The starting design is a 72-residue minibinder that lays two helices against a putative restriction endonuclease domain-containing protein from an unclassified Synechococcus. All the structures and binding outcomes described here are computed, and none has been measured.

Target sequence: MVRLSAKPLTLEEFLQQPEAQPASEFIEGEIIQKPMPQGKHSLLQGELTSFINANLKPKRLGWAFPELRCTFAGYAIVPDISVIAWDRIPVDEDGTIQNLIPFCPDWMIEILSPDQNQVKLVKKILIGLAHGCQMGWIVAPEERLVFAYPAGQQPTVHEDPQELIPVPAFAQGIQLTVETLFGWMRVRADESGKHSGDAQAGHSPNPSPSGAQ

Starting binder: MTPEEGKQARERIRIKLREGFEIFVYNQYRAFEQFQKDYGNVPQEVVDAFEEFMMSSLRAFLKLMRLIKALP

Predicted complex (target, then binder):
């Protein structure tokens, strides 16, 4: 016996493998491990997921899921945020969400990490748009840009701070500007706006004698 | 040109180049997908060559972005 022929993986064989950390995706026979998330990526993912849910869930319009595996058409993708229209959320008889999500989300959001291959993100968005996704976003934190990929249309680029970022039709109640989105990354107030022309006498630090320290 | 004007000029061009590159990537994938649909059964070596072209383009783009960022 000299050598065994290599057999390409199927989606089913991929799904039988142990879960990877960070998550792996299955695209056209390749296993692609997602990069380890860092501060800006994690912050925006959490804040944006919460913001979308605050706007969609009370009105029963949809639900945003971080790191949800979606399997369809021989793909397994894990968008940073998947937003699923309310009536498409798969549930059991008692209304509990099912673990298997056997379709592409209606809105995919990818947050670009340092050194991540943006070419692969565009490919993932296009796969989703070909399989029922209505809108893809690529959020670029370092450039403070959002690329919007509406189904059936050319992509648009959003960089002006006051500009509203396009959302899919089922989520049209959401009003999100570029500056609001990227403003979430500012954990503390920007102190660079202090002026010498309006300088207040410096506030001396008080050595507080209280027990609060 | 002041150092602050130079920094702003570098950032403006980097943003515009990234916008243009993202649109280029989108259009290349759309064109290749249409070719795969029209031709059918595209040989794997052609698919691999297209992917190598996209990756090489990304590497060159990232080199340009680093060089612009490093300007005084």
């Amino acid at each position: 016996m000299v050598r065994l022929s290599a057999k390409p993986l199927t989606l089913e064989e991929f799904l039988q493998q142990p879960e990877a950390q960070p998550a792996s995706e299955f695209i056209e026979g390749e296993i692609i491990q997602k990069p380890m998330p860092q501060g800006k990526h994690s912050l925006l993912q959490g804040e944006l997921t919460s913001f979308i849910n605050a706007n969609l869930k009370p009105k029963r319009l949809g639900w945003a899921f971080p790191e949800l595996r979606c399997t369809f058409a021989g793909y397994a993708i894990v968008p940073d945020i998947s937003v699923i229209a309310w009536d498409r959320i798969p549930v059991d008889e008692d209304g509990t969400i099912q673990n298997l999500i056997p379709f592409c989300p209606d809105w995919m959001i990818e947050i670009l990490s340092p050194d991540q291959n943006q070419v692969k993100l565009v490919k993932k968005i296009l796969i989703g748009l070909a399989h029922g996704c209505q809108m893809g976003w690529i959020v670029a934190p370092e450039e403070r840009l959002v690329f919007a990929y509406p189904a059936g249309q050319q992509p648009t680029v959003h960089e002006d701070p006051q500009e509203l970022i396009p959302v899919p039709a089922f989520a049209q109640g959401i009003q999100l500007t570029v500056e609001t989105l990227f403003g979430w990354m500012r954990v503390r107030a920007d102190e660079s706006g202090k002026h010498s022309g309006d300088a207040q006498a410096g506030h001396s630090p008080n050595p507080s004698p209280s027990g609060a320290q | 040109m002041t150092p602050e004007e130079g920094k702003q000029a570098r950032e403006r061009i980097r943003i515009k180049l990234r916008e243009g590159f993202e649109i280029f990537v989108y259009n290349q994938y759309r064109a290749f997908e249409q070719f795969q649909k029209d031709y059918g059964n595209v040989p794997q070596e052609v698919v691999d060559a297209f992917e190598e072209f996209m990756m090489s383009s990304l590497r060159a783009f990232l080199k340009l972005m680093r060089l612009i960022k490093a300007l005084p």

The binder's first helix crosses a largely nonpolar surface, formed by V119, V122 and L126 on a target helix and L145, F147, Y149 and V157 on nearby strands. Its second helix rests against target N117 through V119 and makes salt bridges to K120 and K123. Each variant is compared with the parent sequence, meaning the best design so far.

What happens when E19L in the first helix is paired with E51S in the second? Predicted binding is reduced. In the parent, E19 lies against target V157, near the like-charged E159, while E51 pairs with target K120 and K123. Serine cannot form those salt bridges, which may be the cost, but the variant has no reliable modelled placement and neither mutation is tested alone.

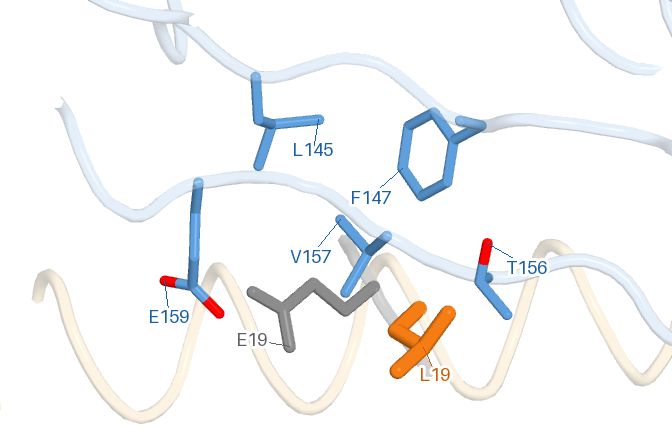
E19L beside target L145, V157 and E159, with the old side chain gray, the new one orange and target residues blue. These views use one predicted model apiece and draw its polar contacts as dashes; only those that persist from model to model count as bonds in the text.

How does F21S fare in the first helix? Predicted affinity falls. Phenylalanine rests against target Q118, and the small, polar serine probably cannot cover the same surface, although it is uncertain where this variant sits.

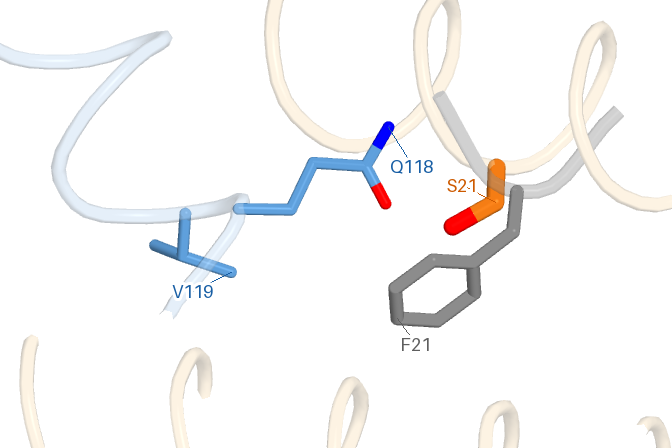
F21S near target Q118 and V119.

What do V25A and E51L do together? Predicted binding is essentially unchanged, so the parent stays. The binder sits differently: valine's packing against target V119 and V122 gives way to alanine grazing F147 and P155, while leucine leans on target K123 in place of the salt bridges. With that shift, the result says little about either position in the original arrangement.

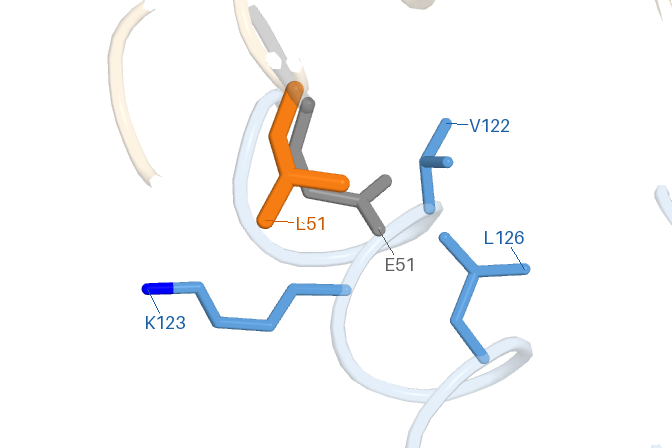
E51L near target V122, K123 and L126, with the old binder overlaid on the new pose.

What follows from E22V in the first helix? It is predicted to be damaging. Glutamate reaches target F147 and hydrogen-bonds to Y149. Valine is shorter, branches near the backbone and suits helices less well, so lost reach is a plausible cause, though no dependable complex is available to confirm it.

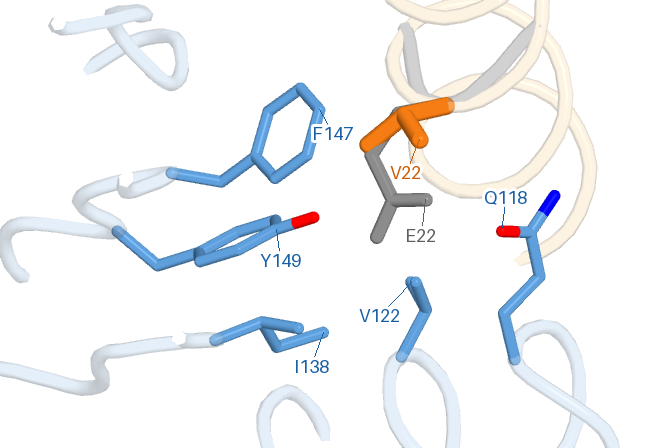
E22V overlaid on the parent's pose, near target Q118, F147 and Y149.

Does I23L, at the neighboring position, make a difference? Predicted binding is reduced. Isoleucine only brushes target V157, and the leucine variant cannot be placed with confidence. So faint a contact does not explain the loss.

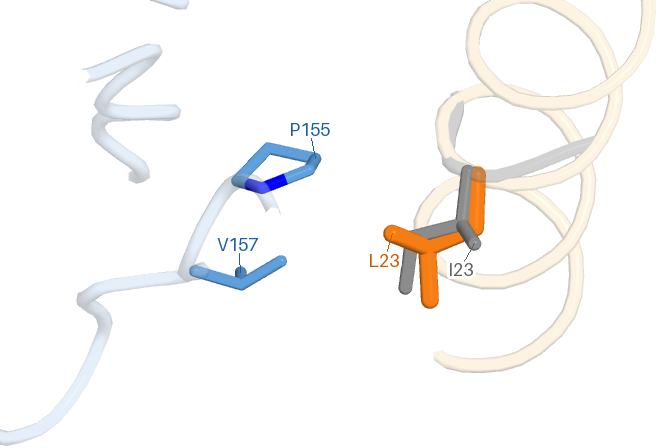
I23L beside target P155 and V157.

What is the effect of L58D in the second helix? Predicted affinity rises sharply, and this variant becomes the parent sequence. Leucine lies against target N117, Q118 and V119. Aspartate still touches N117 and V119 but hydrogen-bonds to the backbone of Q118. Backbone NH groups at the start of a helix often lack partners, so a carboxylate capping this target helix is a likely explanation. Elsewhere, binder R18, F21 and M55 gain packing, while Y26 loses its bond to the target Q153 backbone and E51 its salt bridge to target K120.

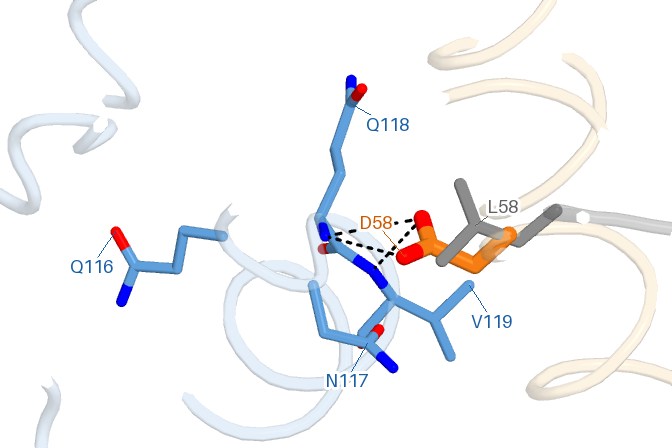
L58D alongside target Q116, N117, Q118 and V119.

How does the first helix respond to R18K? The mutation is predicted to be tolerated, but is not kept. Lysine preserves arginine's hydrogen bond to target Q118 and its packing against E143, L145 and F147, while giving up the L112 contact and the E143 salt bridge. That bridge appears dispensable when a long, positive side chain remains.

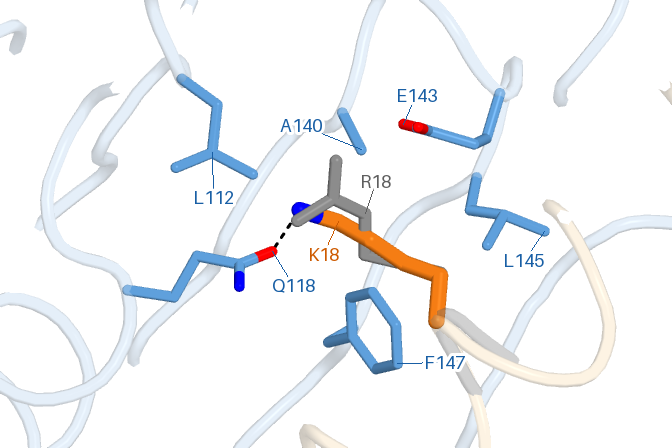
R18K among target L112, Q118, E143, L145 and F147.

What about an aromatic ring, through I23F? Predicted binding is improved, and the mutation joins L58D in the parent. Isoleucine in this background touches target P155, whereas phenylalanine spans both P155 and V157. The broader ring probably covers this nonpolar patch in a way that neither isoleucine nor leucine can.

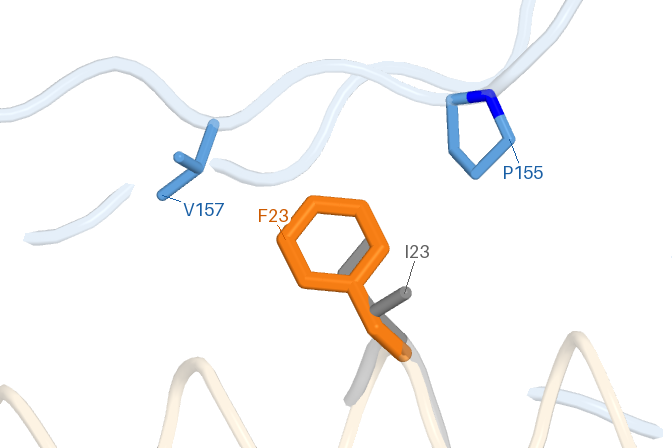
I23F next to target P155 and V157.

And a ring at position 18, with R18W? Predicted affinity falls steeply. Tryptophan touches the same target residues as arginine and still hydrogen-bonds to Q118, but makes no salt bridge to E143. Since lysine also lacks that bridge, rigid bulk or the missing positive charge is a likelier cause. Binder D58 also loses a hydrogen bond to the target V119 backbone, and binder I15 and Y26 lose some packing.

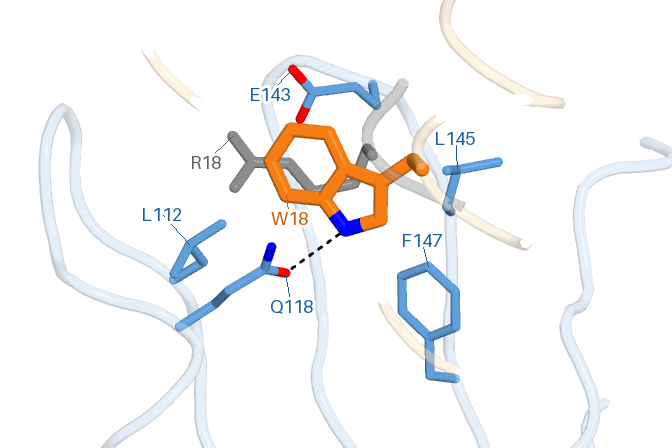
R18W surrounded by target L112, Q118, E143, L145 and F147.

Does M55H in the second helix matter? Predicted binding is about the same, and methionine stays. Histidine retains the contacts with target V119 and K120 and adds a hydrogen bond to N117, which may merely replace a bond to water.

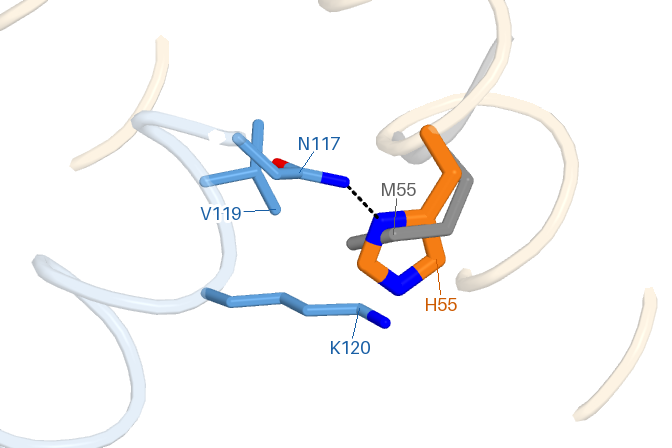
M55H near target N117, V119 and K120.

What comes of R30V in the first helix? It is predicted to be tolerated, without displacing the parent. Neither side chain holds a lasting contact with the target in this background, which fits the outcome.

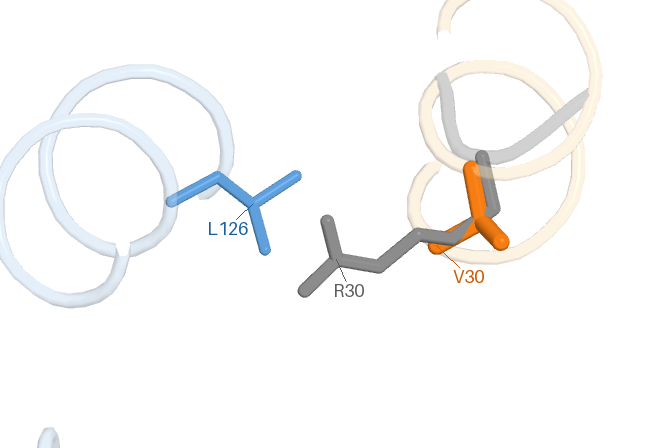
R30V with target L126.

How does E22M compare with the parent? Predicted affinity rises, and methionine is carried forward. Glutamate's hydrogen bonds to target Q118 and Y149 are exchanged for packing against Q118, V122 and I138, while contact with F147 persists. This mostly nonpolar site seems to suit a long, flexible side chain with no charge to bury, and the valine result suggests that hydrophobicity alone is insufficient. Nearby, binder F21 and F61 settle against target Q118, and D58 trades bonds to target N117 and the V119 backbone for one to the Q118 side chain.

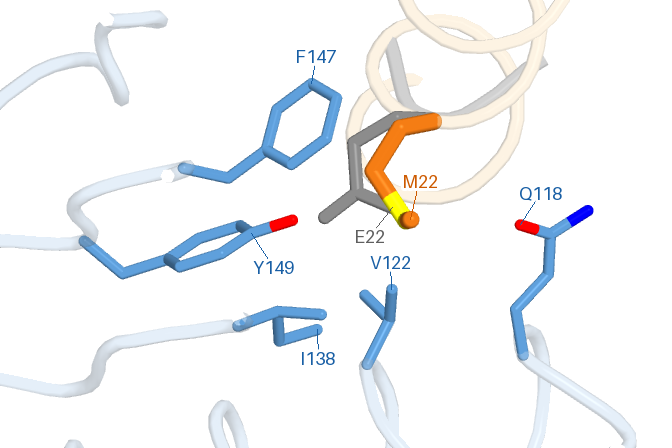
E22M among target Q118, V122, I138, F147 and Y149.

What does R66K do in the second helix? It leaves predicted binding essentially unchanged and is not adopted. Lysine loses arginine's packing against target D115 but keeps the salt bridge, so either positive residue seems to serve.

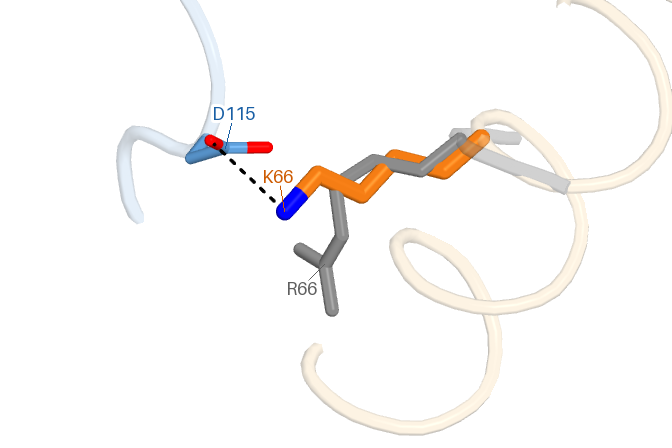
R66K beside target D115.

Does adding a hydroxyl through F61Y change anything? This second-helix mutation is predicted to be tolerated, and the parent stands. Both rings rest on target Q118, and the hydroxyl finds no evident partner.

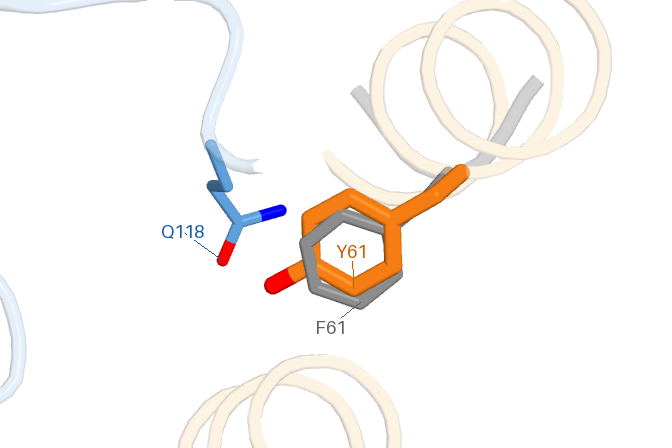
F61Y next to target Q118.

What of L62M, one position along? Predicted affinity holds roughly level, so leucine stays. Both side chains lie against D115 in a target loop, and swapping one nonpolar group for another adds no new kind of interaction.

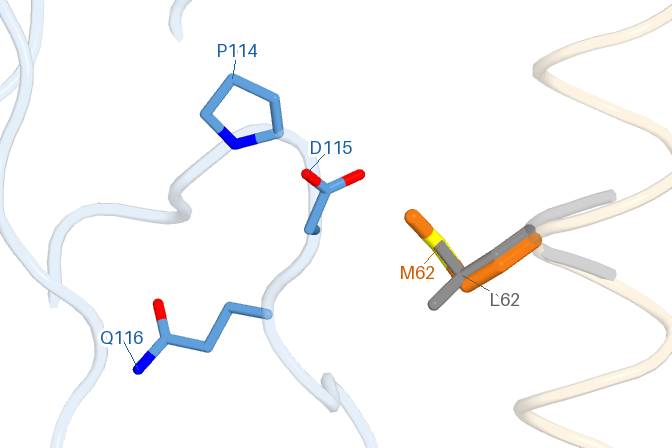
L62M alongside target P114, D115 and Q116.

What happens when R18G removes a side chain altogether? Predicted binding is greatly reduced. Arginine's bonds to target Q118 and E143 and its packing against L112 and L145 disappear, leaving only a glancing contact with F147. Binder F21, M22 and D58 also lose contacts, though D58 gains others. The emptied site probably accounts for much of the drop, and glycine may loosen the helix too.

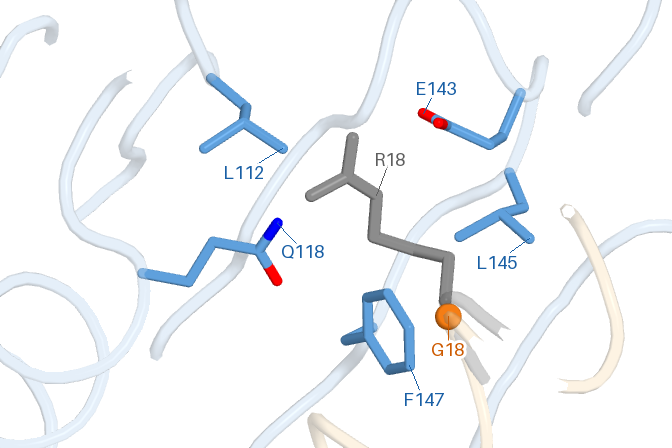
R18G amid target L112, Q118, E143, L145 and F147.

How do Y29L and L62N, one on each helix, behave together? The pair is predicted to be advantageous, and both enter the parent sequence. Leucine keeps tyrosine's contacts with target V119, K123 and L126 and adds V122, which binder Y26 now touches and M22 leaves. Asparagine remains against target D115 and adds hydrogen bonds to Q118 and to the backbone of D115 and Q116, bonds that leucine and methionine cannot supply. Closer nonpolar fit and better polar pairing are both plausible, but their contributions cannot be separated.

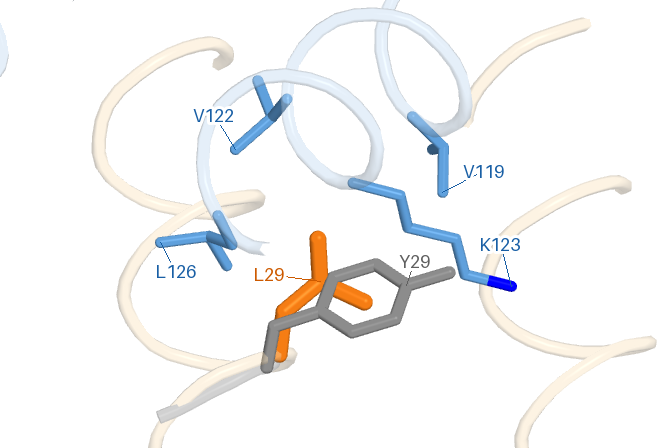
Y29L facing target V119, V122, K123 and L126.

What is the result of I15L in the first helix? Predicted binding is about unchanged, and isoleucine is retained. Leucine keeps the contact with target L145 and drops the one with E143, suggesting that the latter contributes little.

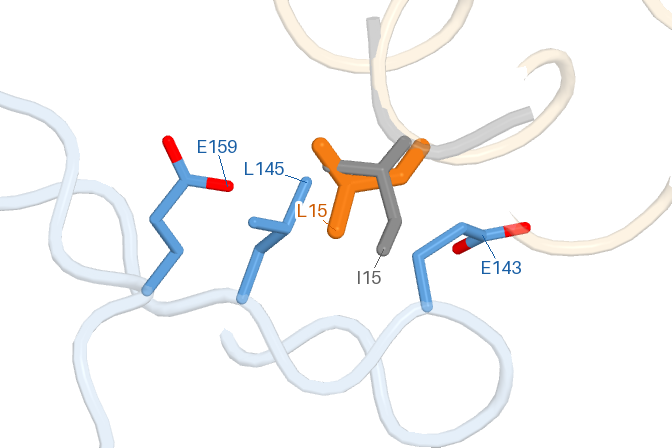
I15L near target E143, L145 and E159.

The best design overall carries E22M, I23F, Y29L, L58D and L62N. Its interface is modelled with confidence, and its predicted binding is greatly improved over the start.

Final binder: MTPEEGKQARERIRIKLREGFMFFVYNQLRAFEQFQKDYGNVPQEVVDAFEEFMMSSDRAFNKLMRLIKALP

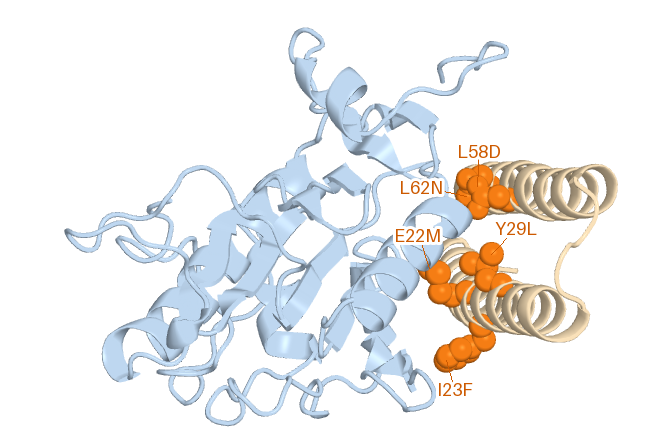
The whole final complex, with the target pale blue, the binder pale orange and side chains that differ from the start as orange spheres.

Against this target, the predictions favor a first helix that covers the nonpolar surface: flexible methionine at binder position 22 reaching target I138 and F147, and phenylalanine at 23 over target P155 and V157. Position 18 is best served by a long, positive residue, arginine or lysine, between target Q118 and E143. On the second helix they favor short polar side chains that bond to the target backbone, above all aspartate at 58. Asparagine at 62 and leucine at 29 are supported only as a pair.

Binder positions 15, 30, 55, 61 and 66 accept the substitutions tried with little predicted effect. The predictions argue against glycine or tryptophan at 18, serine in place of the ring at 21, valine at 22, leucine at 23, and E19L combined with E51S.